# Two helices against a winged helix-turn-helix domain: a residue-by-residue tour

The target is a winged helix-turn-helix domain-containing protein from the bacterium *Sunxiuqinia dokdonensis*; folds of this family are best known for binding DNA. The binder is a small protein of 79 residues. Structures and outcomes here are all computed: every claim about binding comes from a model that predicts structures, and none was measured at the bench.

Target sequence: MIKADIGNTAGRIWQYLDKNGESTLADIKRDLMLRGSAVRMALGWLARENKIFFYGDEDNLSIILLY

Starting design: SFPKKLKKMVKIIKDLMKKHGVSEKQVPVEVDPNESEAIVLLPLALIIEAAAEASGGKISKKEAKETLEKVMAVFDAND

Backbone model:
């Protein structure tokens, strides 16, 4: 239930990054209308799958897909 | 701040487990001290779900989600 919701959000973020390229946490929050906490849980999911690299300011991370 | 937020988030989870008789031996409430603040919420969310599973239905899906919402609210709060 919780895992499924995080996984679904991770998929949405993956598709967003694939379409838009390198993006910030703020871009993702704004465009997908997600809470920062929801984005961060899903980024954790993608990071555990080795699908993203993130860096920068803790308050506004930069995120790149790893293909 | 973040150390205070982490303490609060962990306490929320531990209080849920105590309320329903789920021991920390069954479901350890531990966060890797090297885990980035940026992604710390994922392990906390997974601990809540594991606790609900270990409870044998005593922690409902609704209560597990409500607890996650409390944890998220602490994380999102302005310092």
């Amino acid at each position: 239930m919780i895992k499924a919701d995080i996984g679904n959000t991770a998929g949405r973020i993956w598709q967003y990054l694939d379409k838009n390229g390198e993006s910030t946490l703020a871009d993702i929050k704004r465009d997908l209308m997600l809470r920062g906490s929801a984005v961060r849980m899903a980024l954790g999911w993608l990071a555990r799958e080795n699908k993203i690299f993130f860096y920068g300011d803790e308050d506004n991370l930069s995120i790149i897909l790893l293909y | 701040s973040f150390p205070k937020k982490l303490k609060k988030m962990v306490k929320i989870i531990k209080d849920l487990m105590k309320k329903h008789g789920v021991s920390e031996k069954q479901v350890p409430v531990e966060v890797d001290p090297n885990e980035s603040e940026a992604i710390v919420l994922l392990p906390l969310a997974l601990i809540i779900e594991a606790a609900a599973e270990a409870s044998g239905g005593k922690i409902s899906k609704k209560e597990a989600k409500e607890t996650l919402e409390k944890v998220m609210a602490v994380f999102d709060a302005n310092d």

The starting design was predicted to sit on the target with two of its helices, helix 2 and helix 3. Between them they covered the target's first few residues (I2, K3, D5, I6) and a longer stretch from R35 to R48, with F54, E58 and L61 at one edge.

The middle of the contact was mostly nonpolar. On helix 2, the binder's L41 lay against the target's S37 and M41, and its L42 against I6, G44, W45 and R48. On helix 3, the binder's L68 met the target's I2 and M41. Charged residues worked around this center: the binder's K65 paired with the target's D5, while its E69 and D76 both paired with R35. One spot looked awkward, because the binder's E37 sat close to the target's E58, and both are negative.

Each variant below was built on the best design so far, the incumbent, and compared with it.

## Where helix 2 begins and helix 3 ends

The first variant carried two swaps, A38->M and D76->L. A38, near the start of helix 2, made a backbone hydrogen bond to the target's R40 and touched L61. D76, near the end of helix 3, formed a salt bridge with the target's R35 and a hydrogen bond to S37. The variant was scored against the incumbent, and its predicted binding was judged worse, so the starting design stayed in place. M38 reached R40, E58 and L61 on the target, but L76 held no steady contact, and the binder's M72 lost its touch on R35 and M41. Leucine has no charge to offer R35, which may explain the drop, though the two swaps were not tested apart.

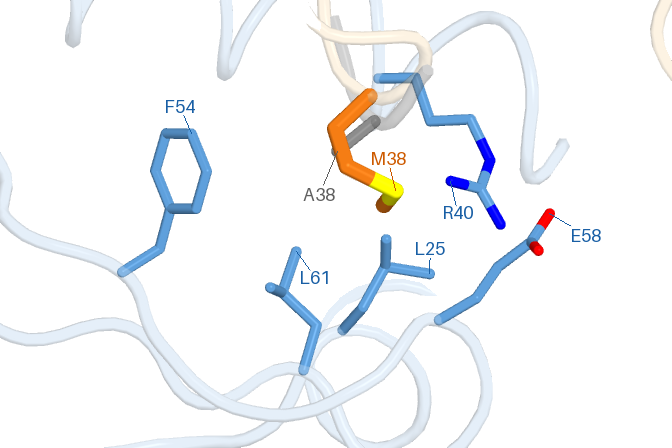
Close-up of A38->M, with the old side chain in gray, the new one in orange and the target's L25, R40, F54, E58 and L61 in blue. Dashes in these pictures mark polar contacts in a single prediction; a bond that most other predictions lack is treated as absent in the text.

Next came F75->M, also near the end of helix 3. F75 lay against the target's R40. Adding this swap should make binding much tighter, according to the prediction, and the variant became the new incumbent. M75 still rested on R40, and the neighboring D76 now also packed against the target's S37. Methionine is more flexible than phenylalanine and may settle more easily beside R40, but so small a change in contacts does not explain so large a gain.

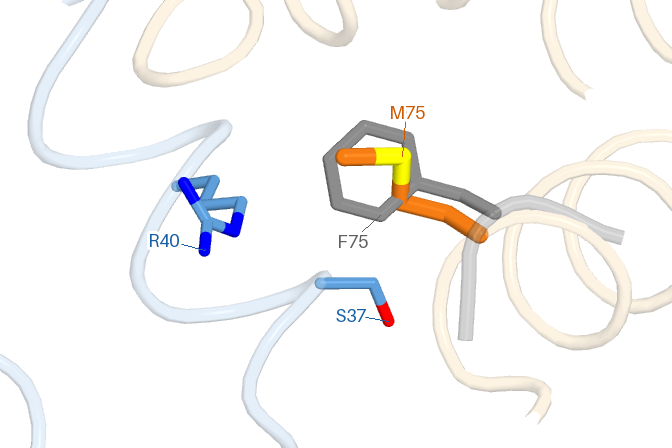
Close-up of F75->M beside the target's S37 and R40.

## The nonpolar center

L68->F changed the middle of helix 3, where L68 packed on the target's I2 and M41. Owing to this swap, the complex was predicted to weaken severely, and the incumbent was kept. The model no longer placed the binder with any confidence, so there are no new contacts to read. Phenylalanine is bulkier than leucine, and the likeliest reading is that the space between I2 and M41 could not take it.

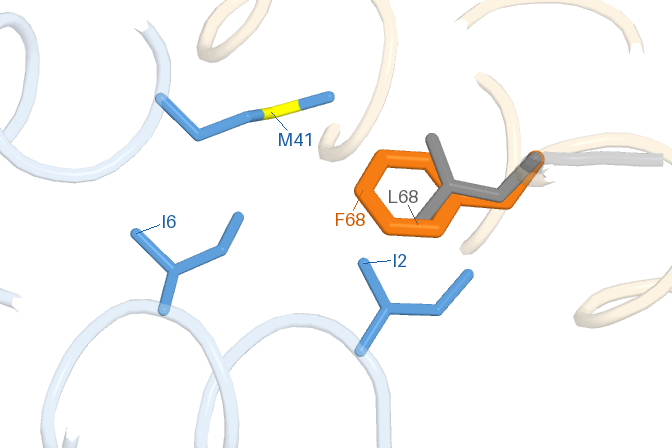
Close-up of L68->F with the target's I2, I6 and M41.

The next variant paired E37->Q with L42->F, both on helix 2. E37 touched the target's E58 and sat near D59 as well, which put like charges together. L42 covered the target's I6, G44, W45 and R48. Were the binder to take on both swaps, the predicted result would be an improvement in binding, and this variant became the incumbent. Q37 kept its contact with E58 without the negative charge, and F42 held all of L42's contacts while adding M41. Less repulsion and a larger nonpolar surface could each have helped, but the pair was tested only together.

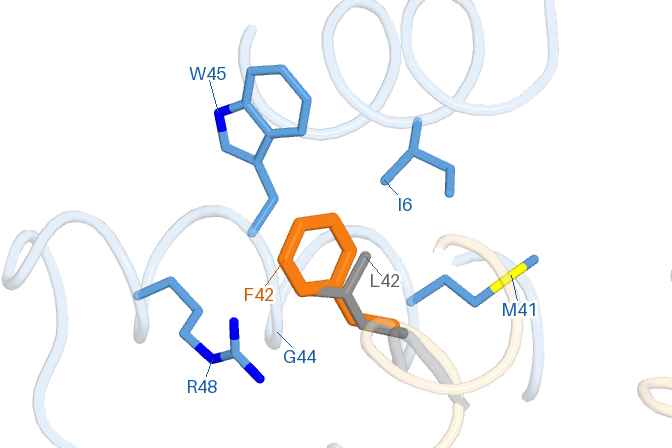
Close-up of L42->F with the target's I6, M41, G44, W45 and R48.

## Around the target's R40

A38->F and M75->Q were tried together, one on each helix. A38 made backbone hydrogen bonds to the target's R40 and E58 and touched L61, while M75 packed on R40. The predicted effect on target engagement was a reduction relative to the incumbent, which therefore stayed. F38 reached R40, F54 and L61, Q75 still touched R40, and Q37 gained a hydrogen bond to E58. What disappeared was A38's backbone hydrogen bonding. That loss may have mattered, but the contacts do not settle which swap did the harm.

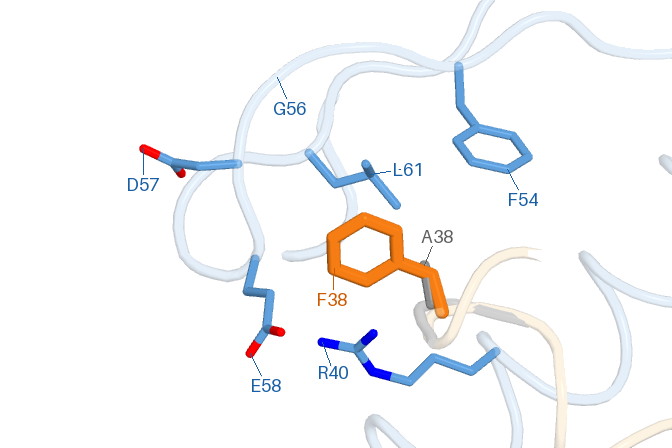
Close-up of A38->F with the target's R40, F54, G56, D57, E58 and L61.

The following variant combined F42->I with D76->N. F42 covered the target's I6, M41, G44, W45 and R48. D76 held its salt bridge with R35 and hydrogen bonds to both the side chain and the backbone of S37. This variant was scored against the incumbent and its predicted binding was judged far worse, so the incumbent remained. No reliable placement came out of the model, which leaves no contacts to compare. Asparagine is close to aspartate in size but lacks the charge that pairs with R35, which is one plausible cause; isoleucine's smaller, branched side chain at position 42 is another.

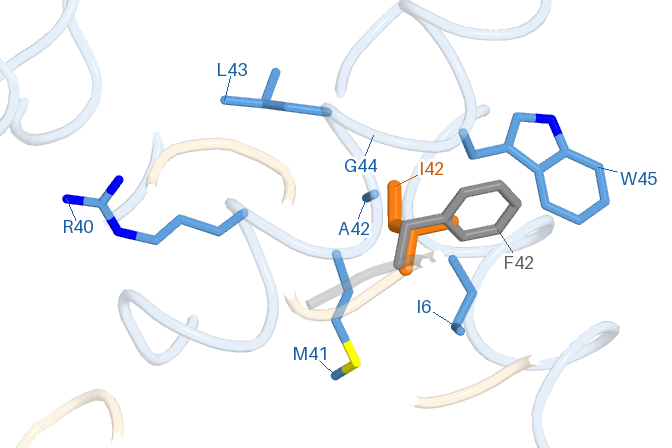
Close-up of F42->I, laid onto the earlier design's pose, with the target's I6, R40, M41, A42, L43, G44 and W45.

L41->K put a charge on the face of helix 2 that met the target's S37 and M41, where L41 had packed. Adding it to the binder should make binding much weaker, the prediction said, and the incumbent stood. Once again the model gave no trustworthy arrangement of the two proteins. A positively charged lysine is a poor partner for the nonpolar M41, and that mismatch is the likely reason.

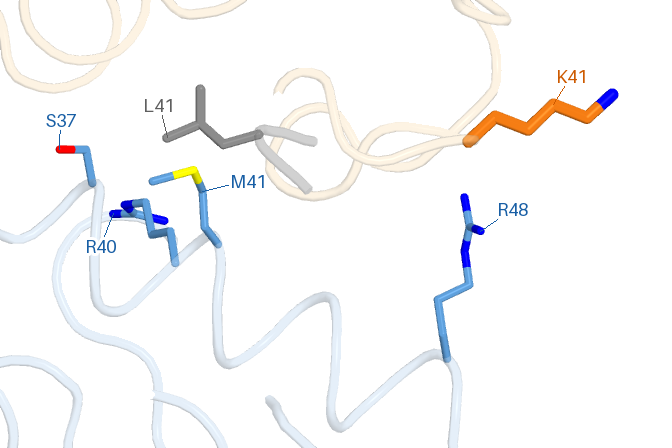
Close-up of L41->K, laid onto the earlier design's pose, with the target's S37, R40, M41 and R48.

## The target's first residues

Farther along helix 2, E49->Y changed a residue that packed on the target's I2 and made hydrogen bonds to the backbone of I2 and K3. Owing to this swap, the complex was predicted to weaken greatly, and the incumbent was retained. Y49 still touched I2, but the hydrogen bonds were gone. The binder's L46 let go of K3 and its M72 let go of R35, while Q37 gained a backbone hydrogen bond to R40 and A45 came against M41. With so many neighbors shifting, tyrosine's bulk is a reasonable suspect.

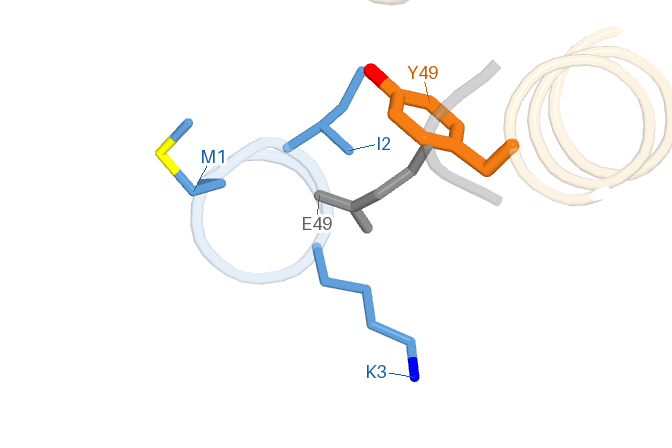
Close-up of E49->Y with the target's M1, I2 and K3.

## The outer face of helix 2

P43->R changed a residue that had only a marginal contact with the target's R48. Were the binder to take on this swap, the predicted result would be an improvement in binding, and the variant became the incumbent. Yet R43 itself held no steady contact. The changes were elsewhere: Q37 made a backbone hydrogen bond to the target's E58, and A38 moved onto R40 and L43 while leaving L61. I39 lost G44 and F54. These shifts do not account for the gain directly. Proline fits poorly within a helix and arginine fits well, so the benefit may lie in the binder's own helix.

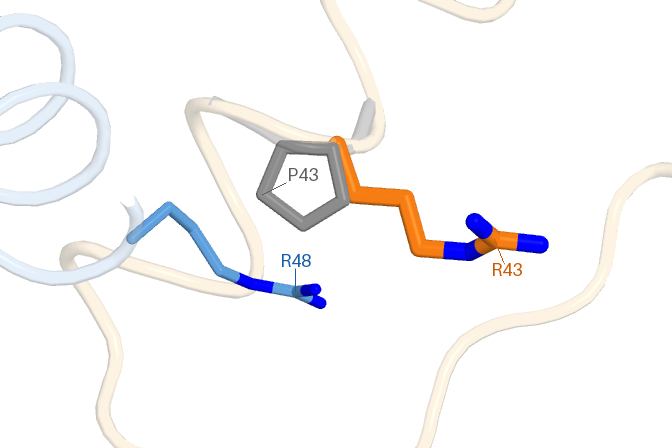
Close-up of P43->R with the target's R48.

Q37->E and R43->D were then tried together. Q37 packed on the target's E58 and made a backbone hydrogen bond to it, while R43 touched nothing steadily. The predicted effect on target engagement was comparable to the incumbent, which was kept. E37 formed a salt bridge with the target's R40 but again sat near the like-charged E58. D43 formed a salt bridge with R48, and the binder's K61 lost its contact with M1. The new attractions may have been offset by the renewed repulsion and the lost contact.

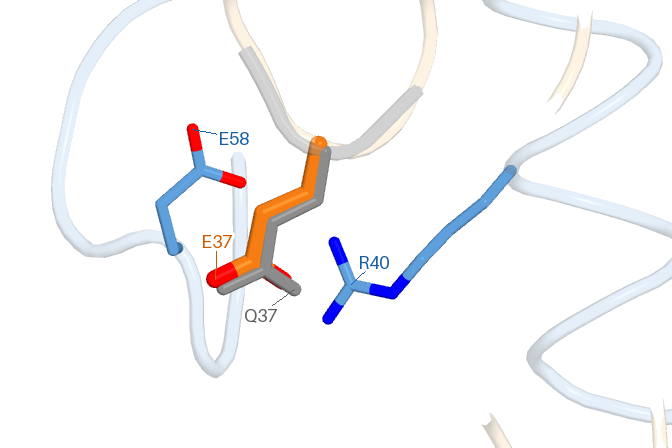
Close-up of Q37->E with the target's R40 and E58.

A38->M now appeared on its own. In this incumbent, A38 packed on the target's R40, L43 and F54. The variant was scored against the incumbent and its predicted binding was judged equivalent, so no change was carried forward. M38 kept all three contacts and added L61, but Q37 lost its backbone hydrogen bond to E58 and L41 lost S37. The extra reach seems to have been balanced by those losses. It also hints that D76->L did most of the damage when the two were paired earlier, although the surrounding design had changed since then.

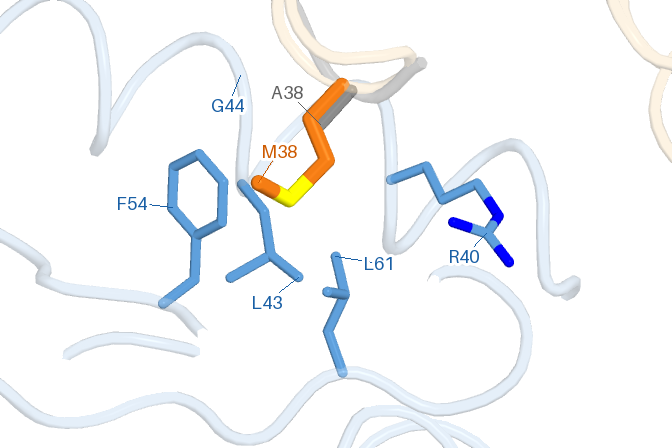
Close-up of A38->M with the target's R40, L43, G44, F54 and L61.

## Along helix 3

K61->F and D76->P sat toward opposite ends of helix 3. K61 packed on the target's M1, while D76 held its salt bridge with R35 and its hydrogen bonds to S37. Adding both swaps should make binding weaker, by the model's estimate, and the incumbent stayed. F61 still met M1, but P76 held nothing steadily. Q37 lost its backbone hydrogen bond to E58, A38 lost R40 and L41 lost S37. Proline cannot replace aspartate's charge, so the lost pairing with R35 is the likelier cause, though K61->F was not tested alone.

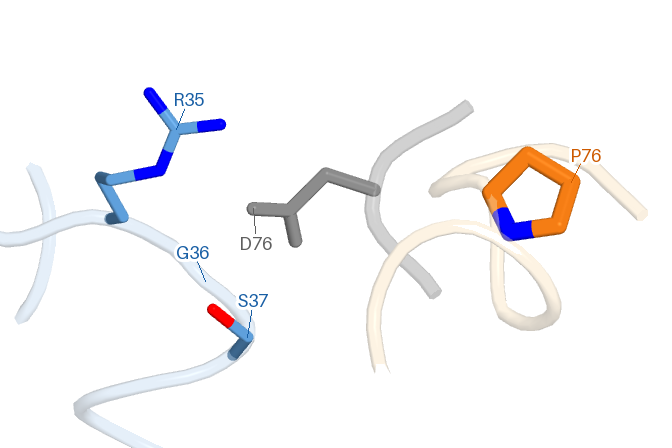
Close-up of D76->P with the target's R35, G36 and S37.

M72->G removed a whole side chain from helix 3. M72 had packed on the target's R35, S37, A38 and M41. Owing to this swap, the complex was predicted to stay about as strong as before, and the incumbent was kept. G72 had only a faint contact with R35 and S37. The salt bridges from K65 to D5 and from E69 to R35 also vanished, while E49 gained a contact with K3. So many lost contacts would suggest weaker binding, and nothing in the modelled interface explains why none was predicted.

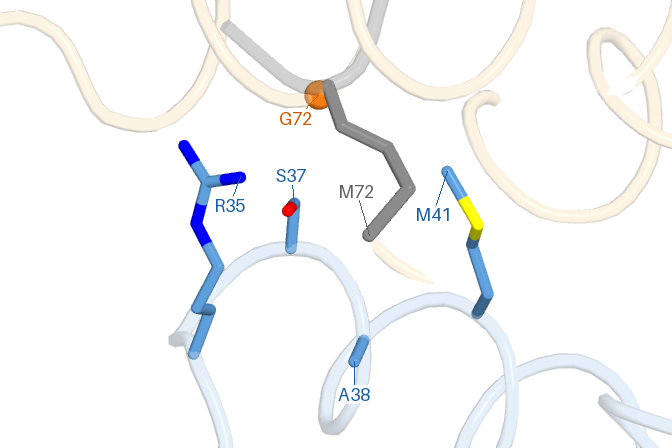
Close-up of M72->G with the target's R35, S37, A38 and M41.

## Both helices around M41

Q37->R and L41->F were tested as a pair. Q37 packed on the target's E58 and hydrogen-bonded to it through its backbone, and L41 lay against S37, R40 and M41. Were the binder to take on both swaps, the predicted result would be a loss of binding, so the incumbent remained. R37 kept touching E58 and formed a salt bridge with D59. F41 held S37 and M41 but lost R40, and the binder's L68 lost M41. Since arginine's charge suits the acidic E58 and D59, the bulkier F41 is the more natural suspect, but the test does not separate them.

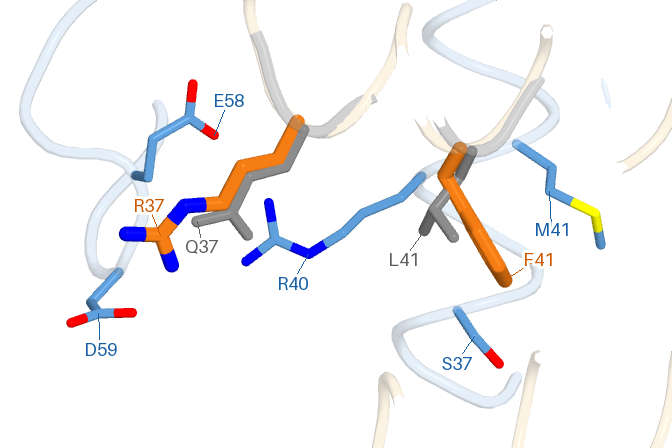
Close-up of L41->F and Q37->R with the target's S37, R40, M41, E58 and D59.

L68->V returned to the middle of helix 3, where L68 packed on the target's I2 and M41. The predicted effect on target engagement was comparable to the incumbent, and L68 was retained. V68 touched the same two residues. Valine is slightly smaller than leucine and just as nonpolar, so the site probably kept what it needed.

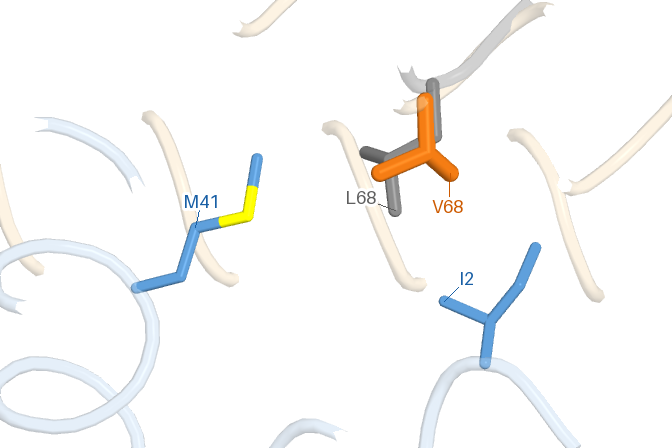
Close-up of L68->V with the target's I2 and M41.

A45->F and M72->L came next, one on each helix. A45 lay near the target's I2, I6 and M41 with only slight contact, and M72 packed on R35, S37, A38 and M41. This variant was scored against the incumbent, and its predicted binding was judged worse, leaving the incumbent in place. F45 packed on I2, K3, I6 and M41, and K65 gained I2. In exchange, F42 lost I6, L46 lost K3 and I48 lost I2, while L72 lost A38. The large ring may have crowded its neighbors out of place, but the swaps were not separated.

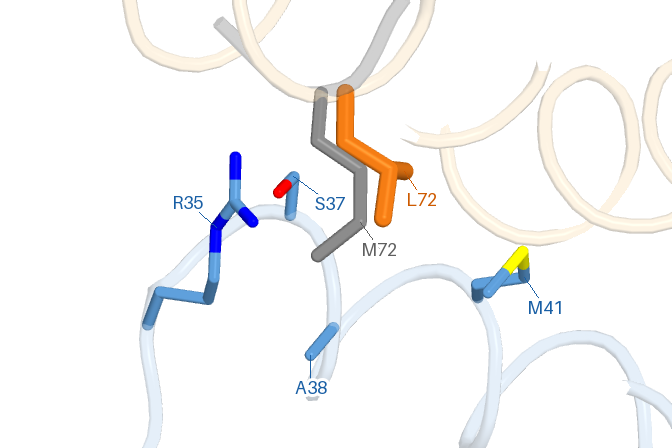
Close-up of M72->L with the target's R35, S37, A38 and M41.

## Trimming helix 2

F42->L shortened the residue that packed on the target's I6, G44, W45 and R48. Adding it to the binder should make binding no different, the model predicted, and F42 stayed. L42 kept all four contacts. Around it, I39 gained G44, E49 gained K3 and A38 lost L43. Both side chains are nonpolar and sizable, which probably explains the tie.

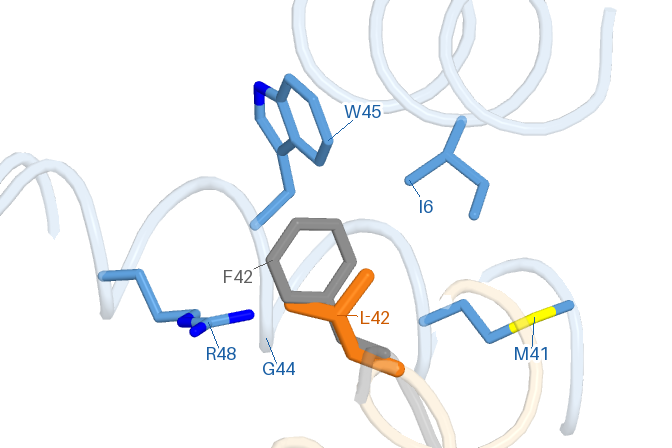
Close-up of F42->L with the target's I6, M41, G44, W45 and R48.

I48->V made a smaller cut at a residue that packed on the target's I2. Owing to this swap, the complex was predicted to hold as before, and the incumbent was kept. V48 still touched I2. The two side chains are alike in shape and polarity, so little was likely to change.

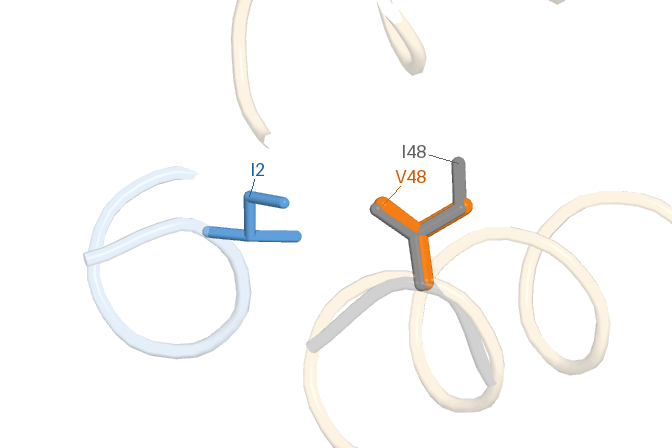
Close-up of I48->V with the target's I2.

E49->S revisited the residue that packed on the target's M1 and I2 and hydrogen-bonded to the backbone of I2 and K3. Were the binder to take on this swap, the predicted result would be no real change in binding, and E49 was kept. S49 lost those contacts and packed on K3 instead, while the binder's E53 formed a salt bridge with K3. That new pairing may have made up for the loss. It also suggests that the hydrogen bonds were not what made tyrosine so costly here.

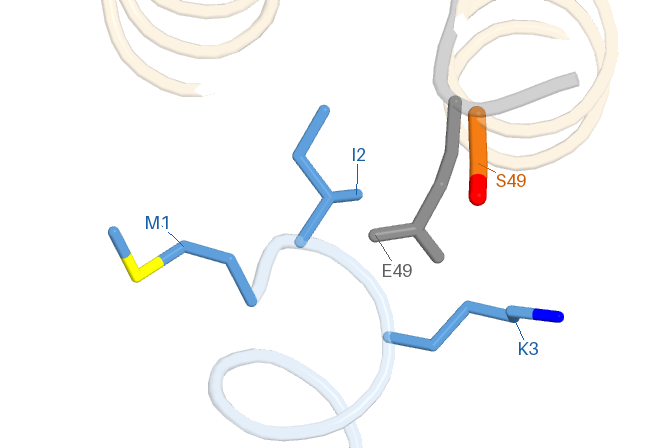
Close-up of E49->S with the target's M1, I2 and K3.

## The design that came out on top

The best design overall was the one set by P43->R. It differs from the start by four swaps, E37->Q, L42->F, P43->R and F75->M, and its binding was predicted to be far better than the starting design's. The model was confident in this interface.

Best design: SFPKKLKKMVKIIKDLMKKHGVSEKQVPVEVDPNESQAIVLFRLALIIEAAAEASGGKISKKEAKETLEKVMAVMDAND

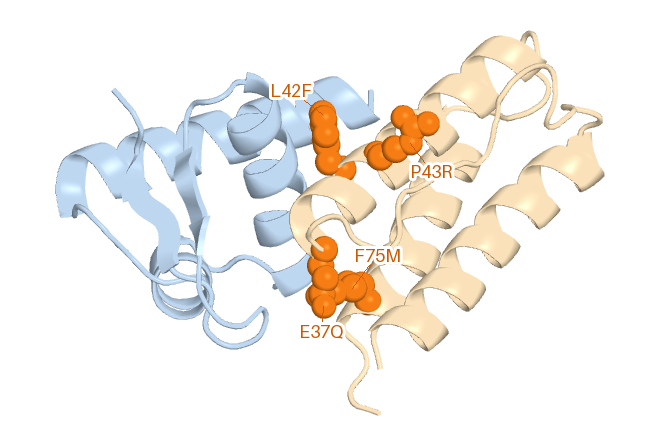
The whole final complex, with the target in pale blue, the binder in pale orange and the side chains that differ from the start as orange spheres.

## What this target wants from a binder

The predictions favor a nonpolar center on helix 2 and helix 3, facing the target's I2, I6, M41 and W45. At position 41, leucine is the safest choice: lysine was predicted to be ruinous, and phenylalanine came with a loss in a paired test. At 68, leucine or valine suits the site, while phenylalanine appears too large. Position 42 accepts phenylalanine or leucine about equally; isoleucine failed there, but only alongside a change at D76. Position 48 takes isoleucine or valine. Alanine looks sensible at 45, since phenylalanine arrived with a predicted loss, again in a pair.

The clearest charged requirement is an aspartate at 76, facing the target's R35 and S37. Leucine, asparagine and proline all coincided with losses there. Each had a companion swap, so the case is strong but not airtight.

Elsewhere the target seems more forgiving. Position 38 tolerates alanine or methionine. Position 49 accepts glutamate or serine but not tyrosine. Glycine at 72 was predicted to cost nothing, so the contacts methionine makes there may matter less than they appear to. At 37, glutamine avoids placing a negative charge by E58, though glutamate matched it when paired with R43->D. At 75, methionine was strongly favored over phenylalanine, and at 43, arginine over proline, even though neither gain is well explained by contacts.

The broader lesson is to keep the center nonpolar without overfilling it, to meet R35 with a negative charge, and to be wary of counting touches. Several variants gained contacts without any predicted benefit, and one lost many at no predicted cost.